Designing a nanobody against a bacterial thioredoxin

The site on this thioredoxin, from a bacterium of the Terrabacteria group, poses a problem of mixed chemistry. Leucine, isoleucine and aromatic side chains on its helices lie close to charged and polar groups. A binder has to cover the oily parts without stranding the polar ones away from water. All structures and outcomes here are computed, and real binding may differ.

The target sequence is: MKNVNLKEFQEELKQNELVLVDFYADWCGPCRMLAPVIQQVAAETQGKVKVLKVDVERERELAYIYNIASIPTLILFKNGKVVSEILGFRPKNVIINLIDQHA

The starting nanobody is: QVQLVESGGGLVRPGGSLRLSCAASGSTSGILAMGWYRQAPGKQRELVARIFRNGRILYADSVKGRFTISRDNAKNAVYLQMNSLKPEDTAVYYCNAYDDSGGFSEYWGQGTQVTVSS

Folding the sequences together gives this model.
């Protein structure tokens, strides 16, 4: 899993068909609960989905571009376009099922 | 592809005002954000202001309260109203846009010179 700035985010969207992005902040309790779940998702989807993290406090342009109003927010990109969004904490199987629907 | 054309630069005395314009053309329906960067001689290009598709706005701290970005969606244009100009605002001002083509693409205009001098 990789924390990305705007330039790195752009590059990852160009290089990978499916990208899952975790928009988070360090002060966010539910974001901290989601972190180990996202690690499991990354491990189980290796080679299928690129998993990224965006710190909304550091990357405010990205948060504004994708209209992030609450955290955590997961966004799934396919070929650089938003195809799905999950708001708040969700267990691993919910996230995996979402990925499988677009794979 | 998006093409960006700036206008409105010039020479102005300290305390004066200028209004920059940037018109976007080409495939503009996918534009996510438009804004202004500036580059003074020997310095790195820096963000001045950006307006996002959802209407949110960011300003650099150095220009807050003096500069205003606005948008005309019918013309696919953004404007930068620059008031209370200072010599340190002297730079080439570049229009910039992001769109969702090719995953997340970035476009730049040619730049317009703003000079603030007595």
């Amino acid at each position: 899993m990789k924390n990305v700035n705007l330039k790195e985010f752009q590059e990852e969207l160009k290089q990978n068909e499916l990208v899952l992005v975790d928009f988070y902040a360090d002060w966010c309790g539910p974001c901290r609960m989601l972190a180990p779940v996202i690690q499991q998702v990354a491990a189980e989807t290796q080679g299928k989905v690129k998993v990224l993290k965006v710190d909304v406090e550091r990357e405010r342009e990205l948060a504004y571009i994708y209209n992030i109003a609450s955290i955590p927010t997961l966004i799934l990109f396919k070929n650089g376009k938003v195809v799905s969004e999950i708001l708040g904490f969700r267990p691993k199987n919910v996230i995996i099922n979402l990925i499988d629907q677009h794979a | 592809q998006v093409q960006l054309v700036e206008s409105g630069g010039g020479l102005v005395r300290p305390g004066g005002s200028l209004r920059l314009s940037c018109a976007a053309s080409g495939s503009t329906s996918g534009i996510l954000a438009m804004g202004w960067y500036r580059q003074a001689p020997g310095k790195q290009r820096e963000l001045v202001a950006r307006i996002f598709r959802n209407g949110r706005i960011l300003y650099a701290d150095s220009v807050k309260g003096r500069f205003t970005i606005s948008r005309d969606n019918a013309k696919n244009a953004v404007y930068l109203q620059m008031n209370s100009l200072k010599p340190e605002d002297t730079a080439v001002y570049y229009c910039n846009a992001y769109d969702d083509s090719g995953g997340f693409s970035e476009y730049w205009g040619q730049g317009t010179q703003v000079t603030v001098s007595s």

Residues are numbered sequentially along each chain, without an antibody numbering scheme. The nanobody approaches with all its binding loops: CDR1 carries position 32, CDR2 positions 50 to 58, and CDR3 positions 98 to 106. Mutations are always in the nanobody, and each variant is compared with the parent sequence, the best design up to that point.

Q: Nanobody D100 forms a salt bridge with target K81. What does D to P at position 100 do?

A: It is predicted to weaken binding greatly, and no reliable pose emerges. Proline removes the charge and restricts the backbone, which may distort CDR3. The parent sequence stays.

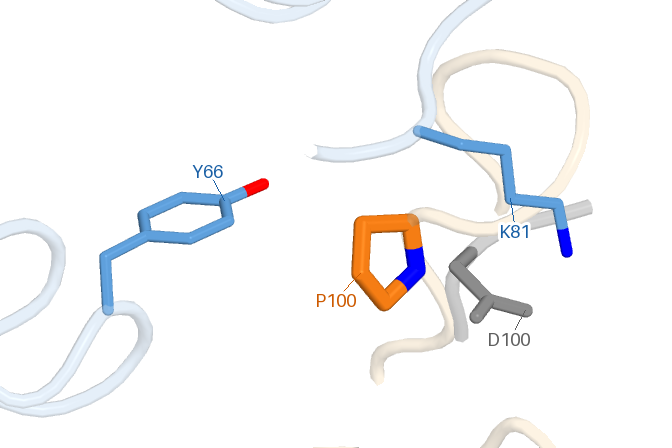
D to P at position 100, laid onto the parent's pose near target Y66 and K81, with the old side chain gray, the new one orange and target residues blue. Dashes in these pictures mark polar contacts in a single prediction; the text goes by what most predictions agree on, which may be fewer bonds.

Q: Nanobody L58 rests against target E61 and Y64, while F104 touches target L6, Q10 and I65. What about L to I at position 58 with F to L at position 104?

A: This variant is expected to be a much stronger binder and becomes the parent sequence. I58 keeps the same partners. L104 trades target L6 for F9, retaining I65, Q10 and a backbone hydrogen bond to Q10. Leucine may fit between the helices better than a flat ring, though either mutation could be responsible.

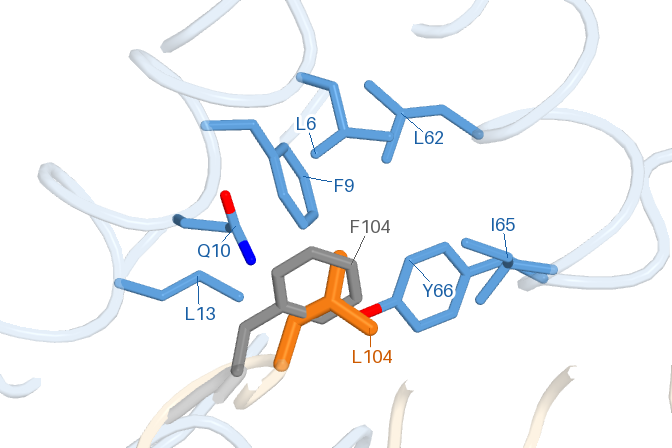
F to L at position 104, with target L6, F9, Q10 and I65.

Q: Nanobody R56 lies against target Y64, and E106 grazes target Q10. What follows from R to Y at position 56 with E to Q at position 106?

A: Predicted binding is about the same, so the parent sequence stays. Y56 adds a hydrogen bond to target Y64, Q106 has no lasting contact, and nanobody R50 stops packing against target E61. The gain and loss may cancel.

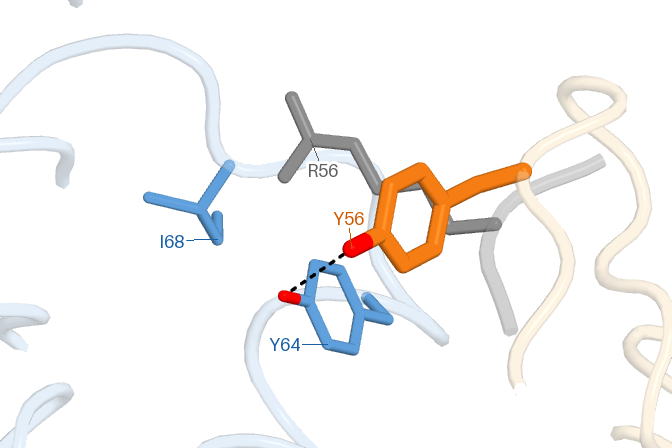
R to Y at position 56, with target Y64 and I68.

Q: Nanobody L32 touches target I65, and I58 meets target E61 and Y64. How does L to K at position 32 fare with I to F at position 58?

A: The pair is predicted to weaken binding sharply and is dropped. With no dependable pose, the cause is uncertain: lysine brings a charge to an oily contact, and phenylalanine may crowd its neighbors.

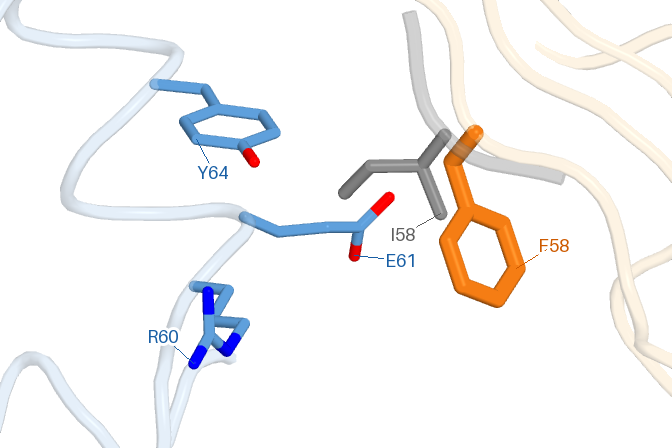
I to F at position 58, with target R60, E61 and Y64.

Q: Nanobody R56 contacts target Y64, and L104 sits against target F9, Q10 and I65. What happens with R to F at position 56 and L to F at position 104?

A: A much weaker binder is expected, and the parent sequence is kept. The complex cannot be placed with confidence. Phenylalanine at 104 had a pose in the starting design, so that ring alone is an incomplete explanation.

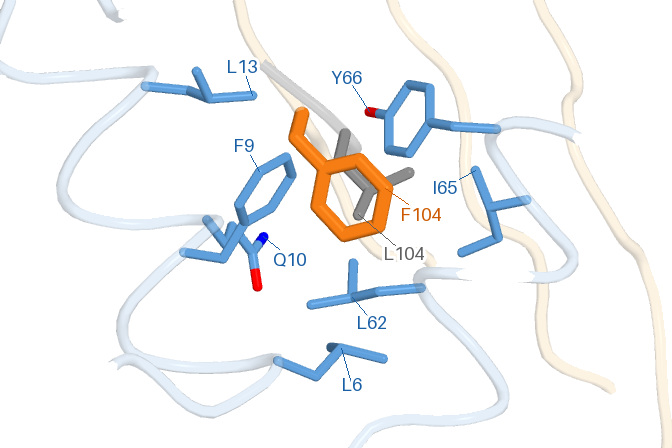
L to F at position 104, with target F9, Q10 and I65.

Q: Nanobody N54 hydrogen bonds to target N67, and S105 brushes target Q10. What comes of N to I at position 54 with S to T at position 105?

A: Binding is predicted to be essentially unchanged, and neither mutation is kept. I54 packs against target Y64 and N67, while T105 makes no steady contact. The salt bridge from nanobody D100 to target K81 also disappears, hinting that it is dispensable.

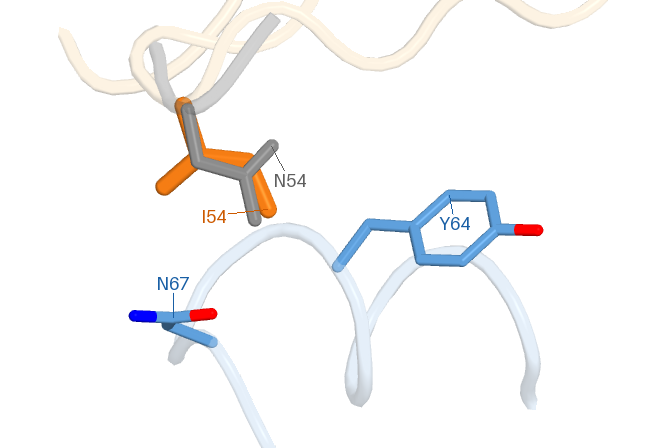
N to I at position 54, with target Y64 and N67.

Q: Nanobody N54 still has its hydrogen bond to target N67. What does N to A at position 54 do?

A: It is predicted to strengthen binding and joins the parent sequence. A54 simply rests against target N67. A hydrogen bond at the rim competes with water and may be worth little, while a methyl group may fit at less cost than a larger side chain.

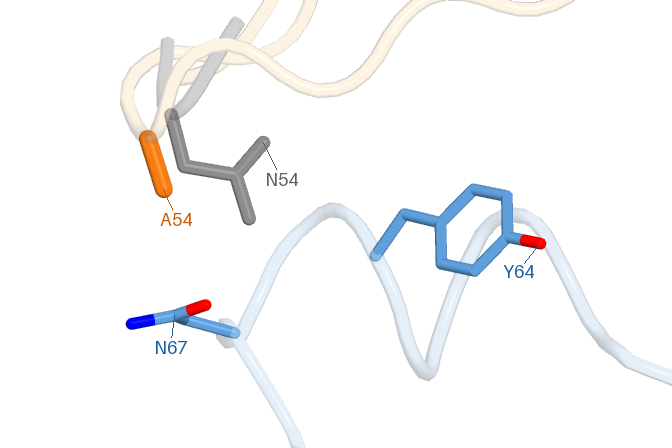
N to A at position 54, with target Y64 and N67.

Q: Nanobody G103 only skims target Q10, L13 and G80. What about G to S at position 103?

A: The variant is expected to be a weaker binder and is set aside. S103 packs against target L13 and K14 and hydrogen bonds to their backbone, but nanobody I58 loses target E61. The new contacts may shift the whole binder, or the loop may need glycine's flexibility.

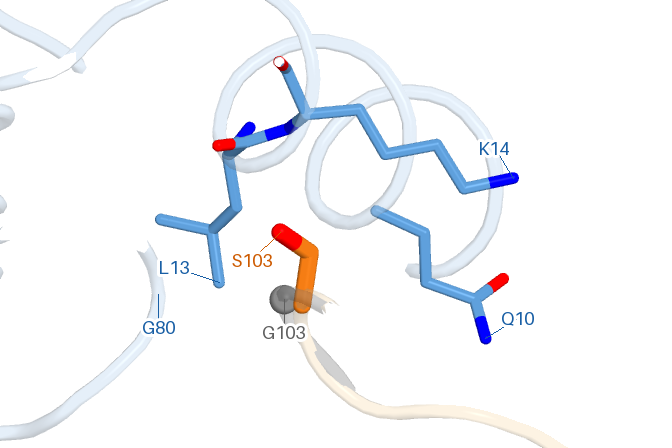
G to S at position 103, with target Q10, L13, K14 and G80.

Q: Nanobody R56 leans on target Y64, and L104 on target F9, Q10 and I65. How does R to Y at position 56 combine with L to F at position 104?

A: Together they are predicted to weaken binding, so the parent sequence stands. Y56 keeps target Y64 and adds a hydrogen bond to N67, and F104 additionally reaches target L13. These extra contacts do not explain the result. Since Y56 appeared in a neutral variant earlier, suspicion falls on the fit of F104.

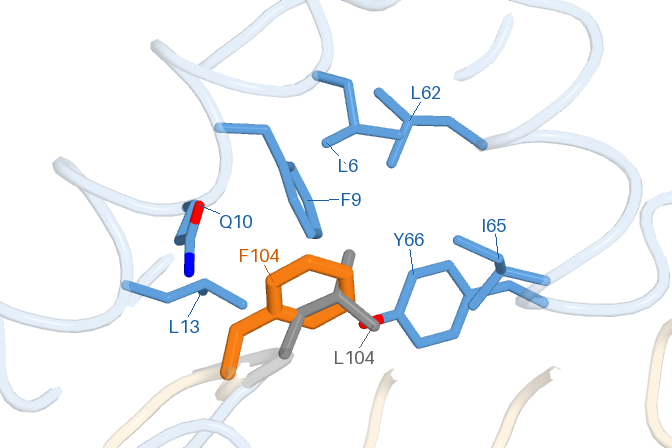
L to F at position 104, with target F9, Q10, L13 and I65.

Q: In the parent sequence, D100 pairs with target K81. What is the effect of D to Y at position 100?

A: A far weaker binder is expected, with no trustworthy pose, and the mutation is discarded. As the salt bridge was lost harmlessly before, the ring's bulk or a change in loop shape is the likelier cause.

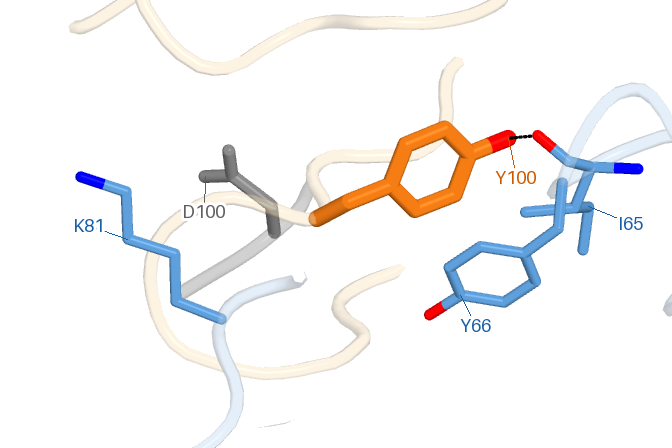
D to Y at position 100, with target I65, Y66 and K81.

Q: Nanobody I58 packs against target E61 and Y64, and G102 just reaches target K14. What about I to L at position 58 with G to D at position 102?

A: Little change in binding is predicted, and the parent sequence remains. L58 keeps the same partners, D102 settles against target K14, and nanobody D100 gains a backbone hydrogen bond to target K81. An acid beside a lysine is reasonable chemistry, but it brings no net benefit in this pair.

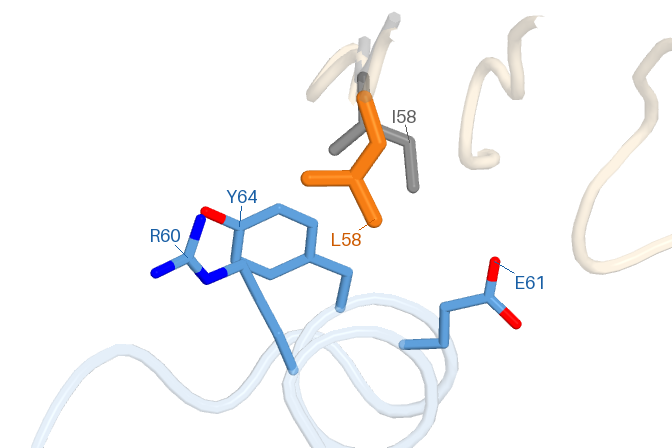
I to L at position 58, with target R60, E61 and Y64.

Q: Nanobody Y98 covers target L6 and I65, and D100 has its salt bridge to target K81. What happens with Y to F at position 98 and D to E at position 100?

A: This variant is expected to be a stronger binder and becomes the parent sequence. F98 keeps both partners, E100 only grazes target G80 and K81, and nanobody L32 gains target Y66. Removing a hydroxyl from an oily patch may help, although the mutations cannot be judged separately.

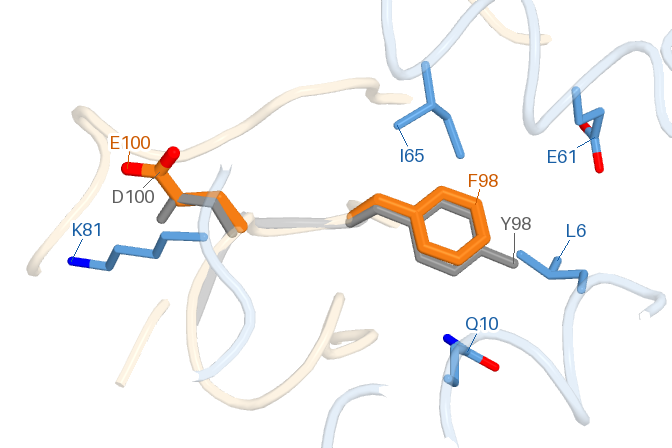
Y to F at position 98 and D to E at position 100, with target L6, I65 and K81.

Q: Nanobody R56 lies along target Y64, and S101 is barely in reach of target K81. What follows from R to M at position 56 with S to I at position 101?

A: Weaker binding is predicted, and both are left behind. The contacts hardly change and so explain little. Perhaps these positions are exposed enough to prefer side chains that mix well with water.

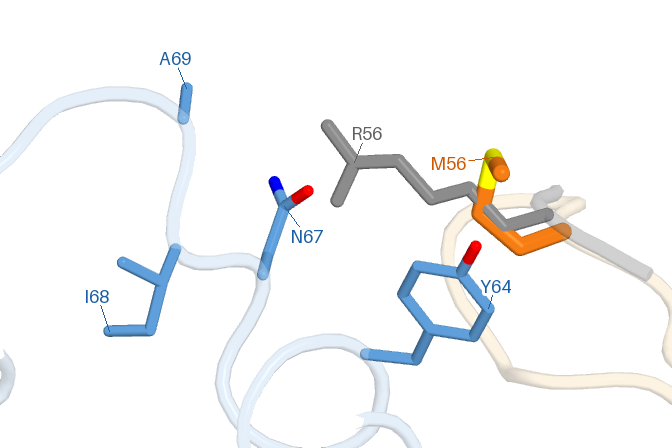
R to M at position 56, with target Y64 and N67.

Q: Nanobody I58 meets target E61 and Y64, while G102 skims target K14. How does I to L at position 58 fare with G to S at position 102?

A: The result is expected to be a weaker binder, so the parent sequence holds. Both residues keep their partners, leaving no clear cause. One possibility is that leucine carries a cost that aspartate at 102 offset earlier and serine does not.

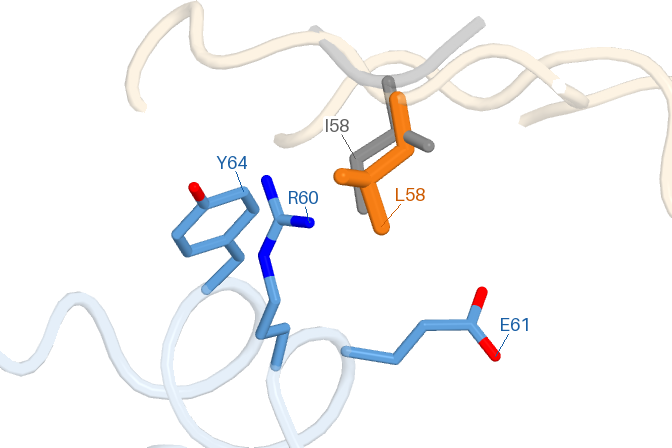
I to L at position 58, with target R60, E61 and Y64.

Q: Nanobody F98 touches target L6 and I65, and L104 touches target F9, Q10, I65 and Y66. What about F to M at position 98 with L to A at position 104?

A: The pair is predicted to weaken binding severely and is not kept. No convincing pose is found. Replacing a ring with a flexible chain while shortening the leucine probably leaves the oily patch poorly filled.

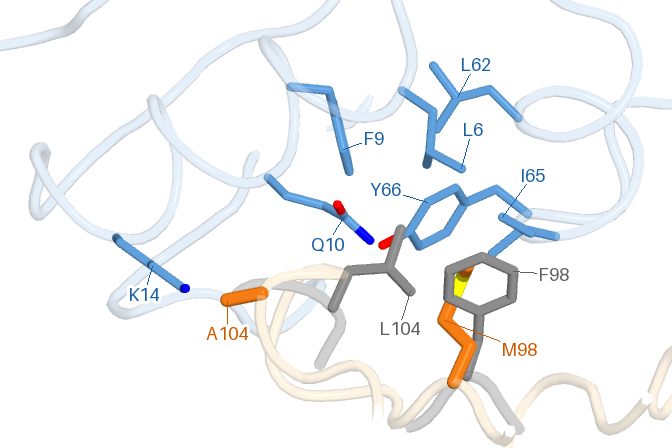
F to M at position 98 and L to A at position 104, with target L6, F9, I65 and Y66.

Q: Nanobody L32 contacts target I65 and Y66, and F52 spans target E61, Y64 and I65. What do L to D at position 32 and F to K at position 52 do?

A: This variant is expected to be a much weaker binder, again without a reliable pose, and the parent sequence stays. Both mutations put charges beside target I65, where shedding their water is probably costly.

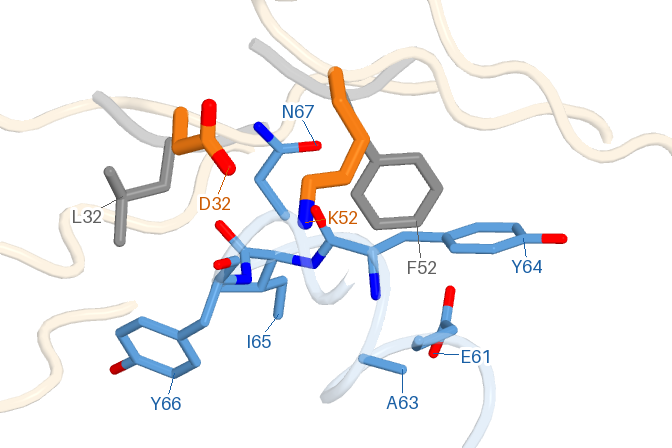
L to D at position 32 and F to K at position 52, laid onto the parent's pose near target E61, Y64, I65 and Y66.

The best design overall carries A54, I58, F98, E100 and L104. It has a confidently modelled interface and is expected to be a much stronger binder than the starting nanobody.

Its sequence is: QVQLVESGGGLVRPGGSLRLSCAASGSTSGILAMGWYRQAPGKQRELVARIFRAGRIIYADSVKGRFTISRDNAKNAVYLQMNSLKPEDTAVYYCNAFDESGGLSEYWGQGTQVTVSS

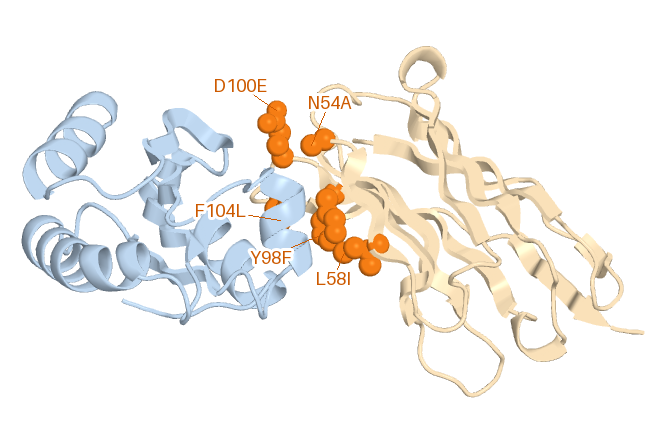
The final complex, with the target pale blue, the nanobody pale orange and side chains that differ from the start as orange spheres.

The predictions favor a close hydrophobic fit around target I65, supplied by nanobody L32, F52, F98 and L104. Position 98 suits a ring against target L6, and position 104 a leucine that reaches target F9 and Y66 while its backbone hydrogen bonds to Q10. Around target E61 and Y64, the favored arrangement is a salt bridge from R50, with packing from I58 and R56. At the rim, the predictions favor alanine at 54, glycine at 103 and an acidic residue at 100, which need not form a salt bridge.

They disfavor proline or tyrosine at 100 and, judging from paired mutations, charges at 32 or 52 and either phenylalanine or alanine at 104. Extra hydrogen bonds at the edges do not reliably improve predicted binding, so the fit of the oily center comes first.